Nanobody variants against an aryl-sulfate sulfotransferase

The target is an aryl-sulfate sulfotransferase from Alphaproteobacteria.

Target sequence: MKSPVVKRSIVIAGHKTSVSLEDAFWKALKEIAAARHVTLSDLVSTIDSERRHGNLSSAIRLFVLEHYRTGGAPASSSSGPEATERSPQSALRAS

Starting nanobody, numbered sequentially along its chain: QVQLVETGGGLVQPGGSLRLSCTASGFSINIARMNWVRQAPGKGLEWLSGIYPSGYRSSYADSVKGRFTISRDNAKNTLYLQMNSLQPDDTAVYFCARLSVFSYRPGLENLAYWGQGTQVTVSS

Computed backbone of the complex, before any changes:
């Protein structure tokens, strides 16, 4: 099964940048932005500012993956019955 | 530039109530999971509550469940913590913090951005 990668332009902080994504990831990214009531630009800018490795397109794919792994599912999802948090025991570190 | 500023701390009597505010700048408050954490004198950091970026789902540590309520106002770009039935053990510096967009659990090590904190003192 093939899913072609398509180059798309997006404005981040007043600058055009290109992302290359399969349509499924592009659609998911837009759905996540809509569900959070933020612009696509804001979401991508945030992903870009937090990424450590890889290019922006890879960071977006990882972000989309993590979103669906956490049960932060789109609008059809109801509140989960269980807490997803644990009592933290770790010392705080920024990294 | 990302900034978080907590306000609303102060002195309150046992049994009293206080509402903390955390105003975000440089990002929309609903871009990622937002959290409240406290540090009591001489103790480590304690995660208290978190709110998900979509919907209104929230979670609480057992120590504050039923007494504290997290909420947000997207129009004001502000996170809130309503604290009721306060006791001396609640005396601490209270911080708001944003979870990394790449993390799905609010471990303290995954809280990417922190405010400076606001002091809450519960004393007779």

All structures and binding effects here are computed, and only experiments could confirm them.

Q: What does the swap S54E, in the binder's CDR2, do to the starting design?

A: Computed binding goes up, and this candidate becomes the running best. S54 rests against target A35. The longer, negatively charged glutamate keeps that contact and forms a salt bridge with R36 on the same helix, a plausible source of the gain. The pose also shifts, letting binder N30 hydrogen-bond to the backbone of target H37.

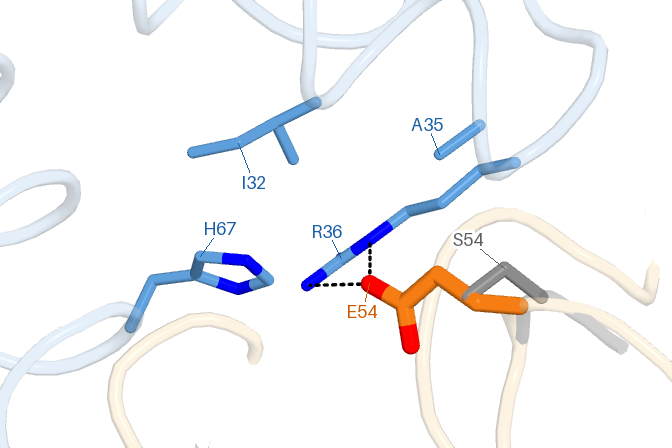
S54E near target A35 and R36, with the old side chain gray, the new one orange and target residues blue. Only one of the repeated predictions is pictured each time, with dashes for its possible hydrogen bonds; the discussion ignores those that don't recur across predictions.

Q: How do N30M in CDR1 and Y104L in CDR3 fare together?

A: The candidate ranks worse. Methionine lies against target R36 but loses asparagine's hydrogen bonds to the R36 and H37 backbone, while leucine touches target T70 as tyrosine does. The missing bonds may matter, though neither swap is isolated.

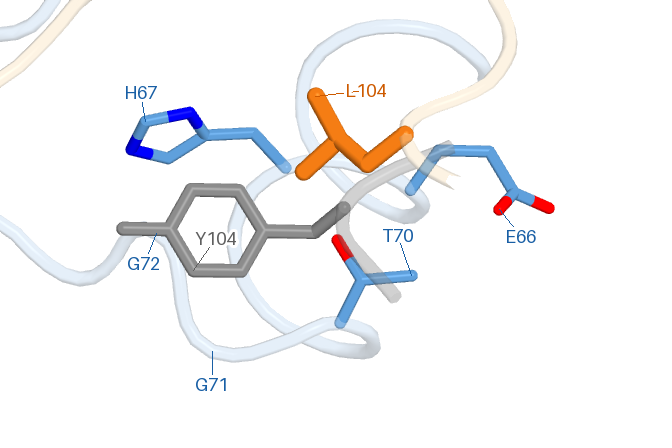
Y104L beside target E66, H67 and T70.

Q: What follows when P53Y puts an aromatic ring in CDR2?

A: It is a predicted loss. Tyrosine meets target R36 as proline does, but neighboring binder E54 loses its salt bridge to R36 and its contact with target A35. The compact, rigid proline may help position the loop.

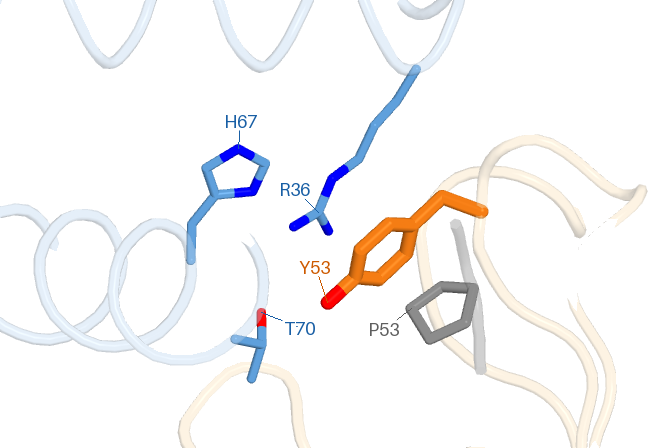
P53Y with target R36, H67 and T70.

Q: And an acid at that position, P53E?

A: It also underperforms in silico. E53 forms a salt bridge with target R36, while binder E54 gives up its own and leaves target A35. The second acid seems merely to move the charge pair, at the price of the proline.

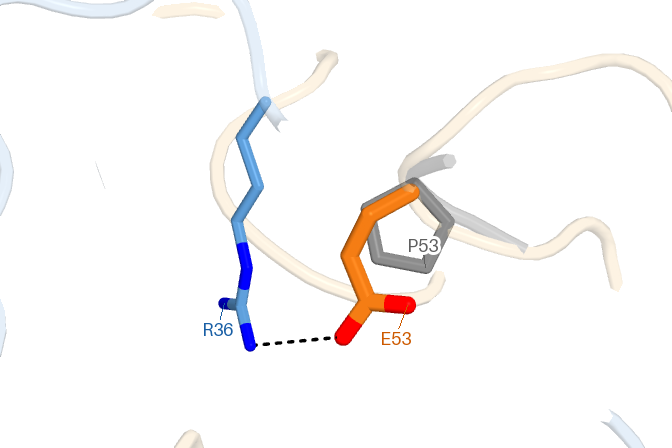
P53E next to target R36.

Q: What is the effect of V101N in CDR3?

A: Computed binding goes down. Valine nestles against the target's helical residues T46, I47, E50 and F63. Asparagine adds hydrogen bonds to target R36 and E50 but loses T46 and I47, suggesting that nonpolar packing is worth more here than extra polar bonds.

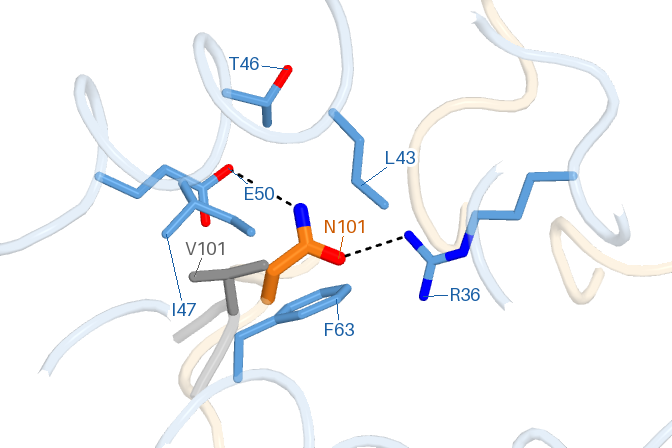
V101N among target R36, T46, I47, E50 and F63.

Q: How does R33P in CDR1 compare with the running best?

A: It ranks better and is carried forward with S54E. Neither residue has a lasting contact with the target, so proline may act by restricting the loop's shape. In the shifted pose, binder Y104 reaches target H67 and binder R105 engages target T70. Some polar contacts disappear, including binder E54's salt bridge, so the contacts offer no simple explanation.

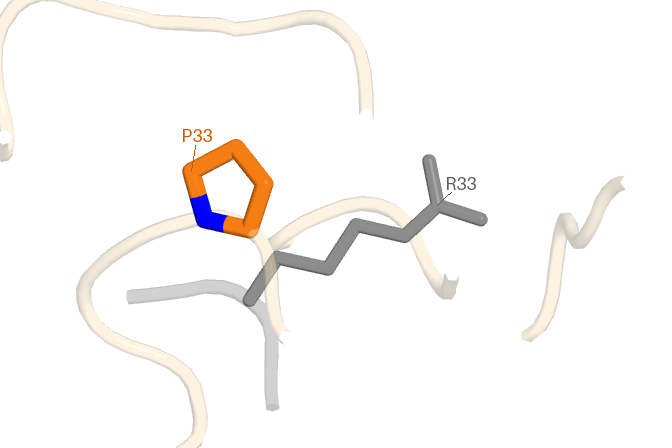
R33P, with no target residue close enough to draw.

Q: What does adding a methyl group through G107A in CDR3 do?

A: The swap is computed to be unfavorable. Neither residue steadily touches the target, but binder R105 loses its hold on target T70, even as binder E54 regains its salt bridge. Glycine may allow a backbone shape that alanine resists.

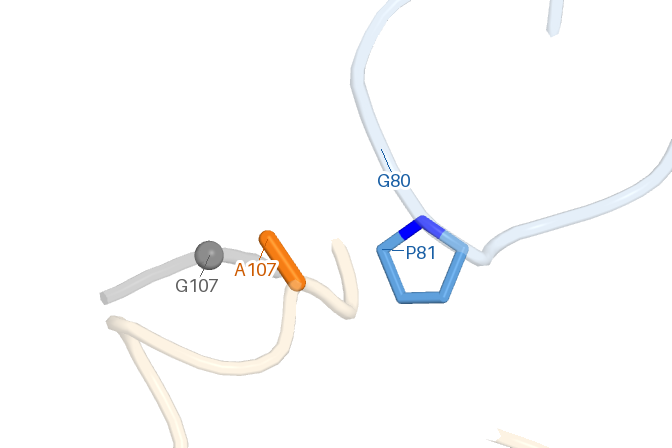
G107A near target G80 and P81.

Q: How does CDR3 respond to V101Y?

A: The predicted loss is large. Tyrosine reaches target L43 and keeps the backbone hydrogen bond to target E50, but no longer packs against that residue. Binder Y104 also parts from target H67 and G71. The ring is probably too bulky to fit without displacing the loop.

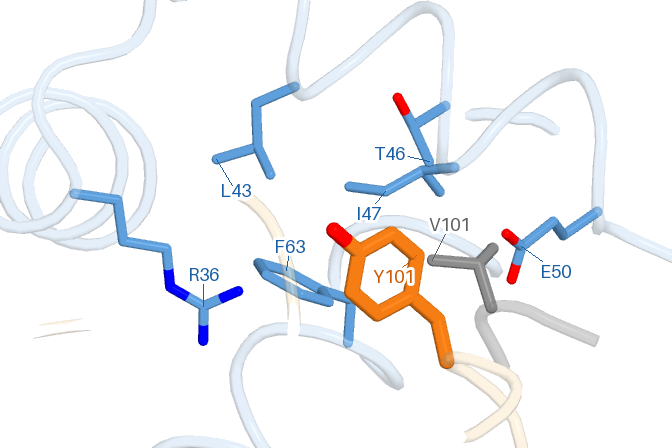
V101Y among target L43, T46, I47, E50 and F63.

Q: What comes of pairing L99N with V101I in CDR3?

A: The pair outperforms the running best in silico, and both swaps are kept. Isoleucine, branched like valine but one carbon larger, retains valine's contacts and adds target L43. Binder E54's salt bridge also returns. Position 99 has no stable target contact before or after, so fuller packing at 101 is an appealing explanation, but the credit belongs to the pair.

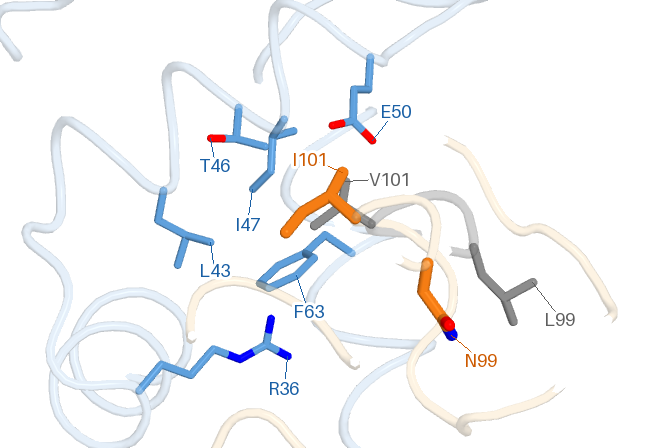
V101I and L99N, shown with target L43, T46, I47, E50 and F63.

Q: How does a candidate with E54R in CDR2 and G107R in CDR3 rank?

A: It ranks worse. R54 still touches target A35 but loses the packing and salt bridge with target R36, whose positive charge it now shares. R107 finds no steady partner. Charge reversal, the loss of glycine or both could be responsible.

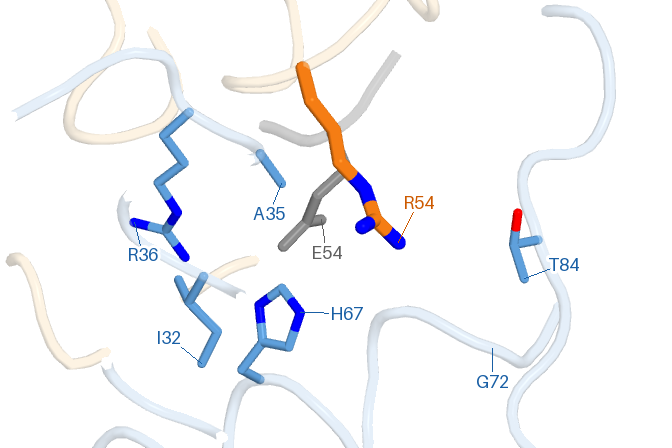
E54R near target I32, A35 and R36.

Q: What about S58A in CDR2 together with L108P in CDR3?

A: Computed binding is about the same, and neither swap is kept. A58 only grazes target R86, and position 108 has no settled contact either way. Binder E54's salt bridge drops out, a sign that this bond alone does not set the ranking.

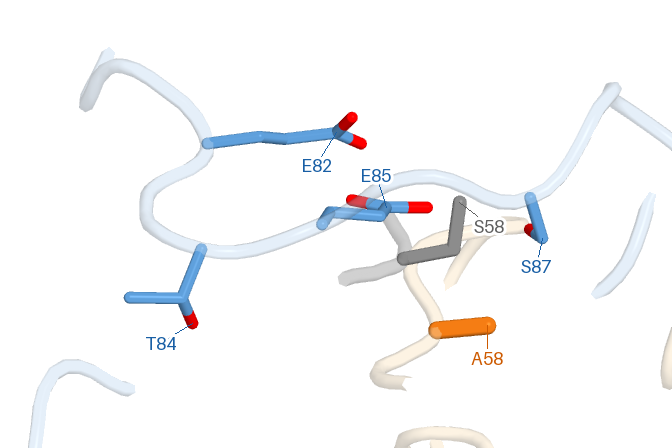
S58A with target E82, T84, E85 and S87.

Q: What does S58A do alone?

A: It ranks about level, leaving the running best unchanged. Serine has no regular target partner, and alanine merely brushes E82 in a target loop, so the hydroxyl appears dispensable.

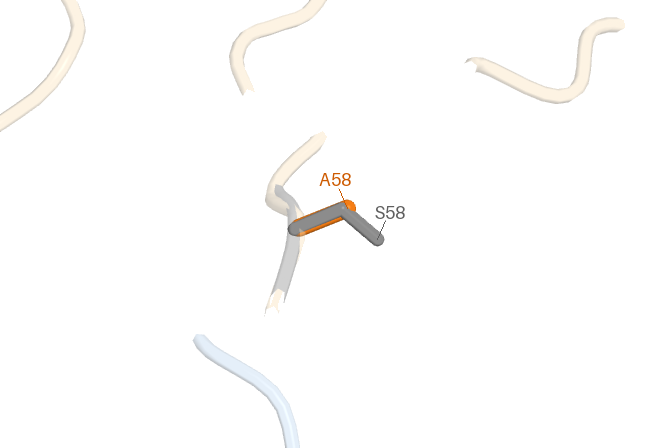
S58A, with no target residue within drawing distance.

Q: What happens when P53Y in CDR2 accompanies F102W in CDR3?

A: Computed binding goes down sharply. F102 fits against target I47, E50, R51, A59 and F63. The larger tryptophan adds target R52 and L62, and trades packing against E50 for a hydrogen bond to its backbone. Y53 adds target H67, while binder E54 loses both A35 and R36 of the target. Since P53Y is already unfavorable in an earlier candidate, tryptophan's share is uncertain.

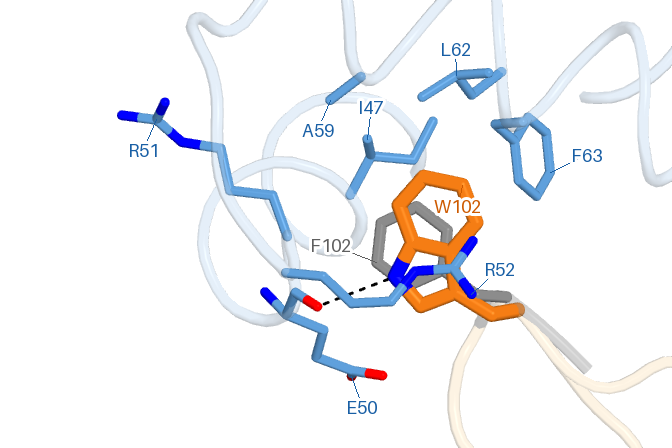
F102W among target I47, E50, R51, A59 and F63.

Q: How do E54D in CDR2 and Y113P in CDR3 perform?

A: Together they rank far worse. The shorter aspartate keeps the charge but loses target R36 and scarcely reaches A35. Proline removes tyrosine's contact with target E50 and may distort the base of CDR3, as binder I101 also slips off target L43. Either swap could dominate.

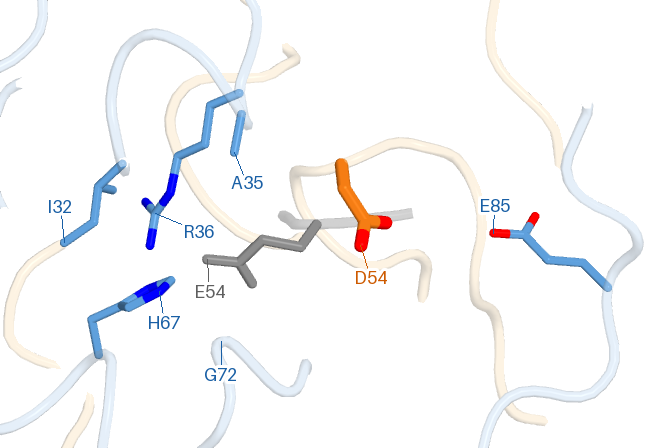
E54D near target A35, R36 and H67.

Q: What is predicted for I31D in CDR1?

A: It is computed to be strongly unfavorable. The backbone hydrogen bond to target R36 survives, but isoleucine's packing against target V38, L43 and T46 is gone. This largely nonpolar patch probably offers a charged group little in return for shedding its water.

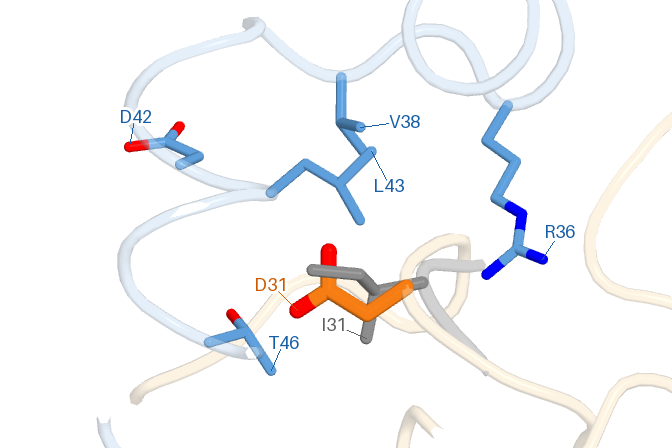
I31D facing target R36, V38, D42, L43 and T46.

Q: Where does P53Y in CDR2 with I101V in CDR3 place?

A: The candidate underperforms in silico. Y53 gains hydrogen bonds to target R36 and H67, but binder E54 stops packing against target A35 and R36, and the smaller valine loses target L43. This fits the earlier results at both positions without separating their effects.

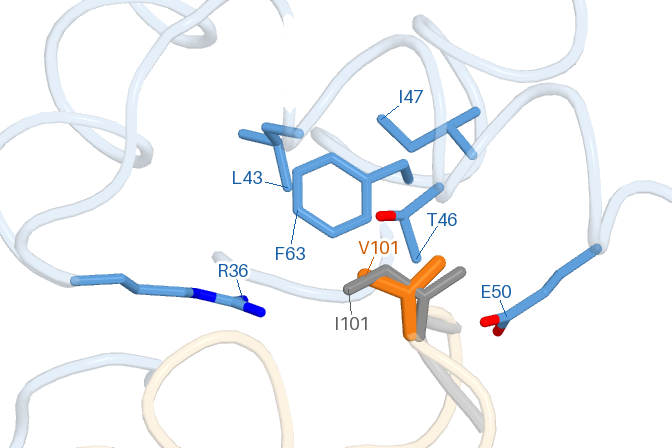
I101V among target L43, T46, I47 and F63.

Q: What does S59L in CDR2 change?

A: There is no clear predicted gain or loss, and the swap is not kept. Leucine touches target S77 where serine has no consistent contact, but this extra packing apparently adds little.

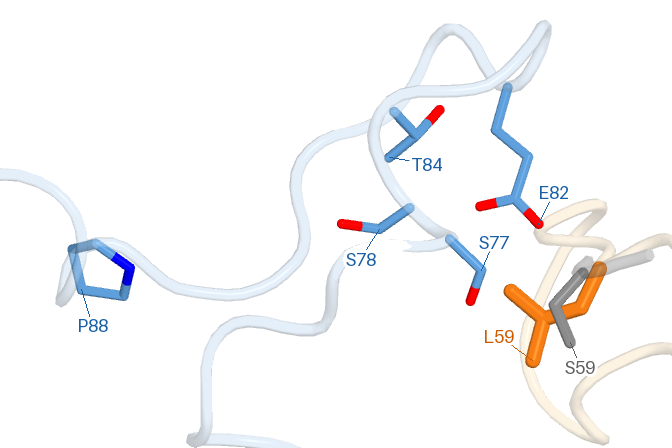
S59L near target S77, S78 and E82.

The best candidate overall carries R33P, S54E, L99N and V101I. It ranks far better than the start in computed binding, and its interface is predicted with confidence.

Its sequence: QVQLVETGGGLVQPGGSLRLSCTASGFSINIAPMNWVRQAPGKGLEWLSGIYPEGYRSSYADSVKGRFTISRDNAKNTLYLQMNSLQPDDTAVYFCARNSIFSYRPGLENLAYWGQGTQVTVSS

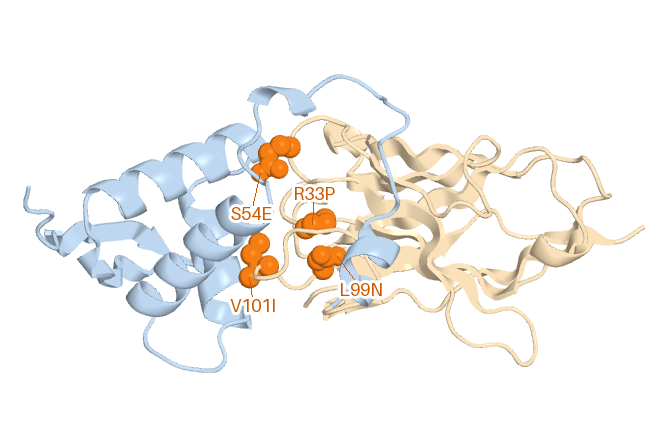
The whole final complex, with the target pale blue, the binder pale orange and side chains that differ from the start as orange spheres.

Against this target, the predictions favor well-sized nonpolar side chains at the heart of the interface. Binder I31 covers target V38, L43 and T46. A branched aliphatic residue at binder 101, isoleucine in the best candidate, meets target L43, T46, I47 and F63, and binder F102 extends the patch to target A59. Around these, target E50 takes a salt bridge from binder R98 and packing from binder Y113, while target R36 is met by binder N30, P53 and a glutamate at 54.

The predictions also favor proline at binder 33 and glycine at 107, perhaps for loop shape, and are indifferent to the swaps tried at 58 and 59. They disfavor aspartate at 31, asparagine or tyrosine at 101, and tyrosine or glutamate at 53. Shortening or reversing the charged side chain at 54 and enlarging 102 also look unfavorable, though these are seen only alongside other swaps.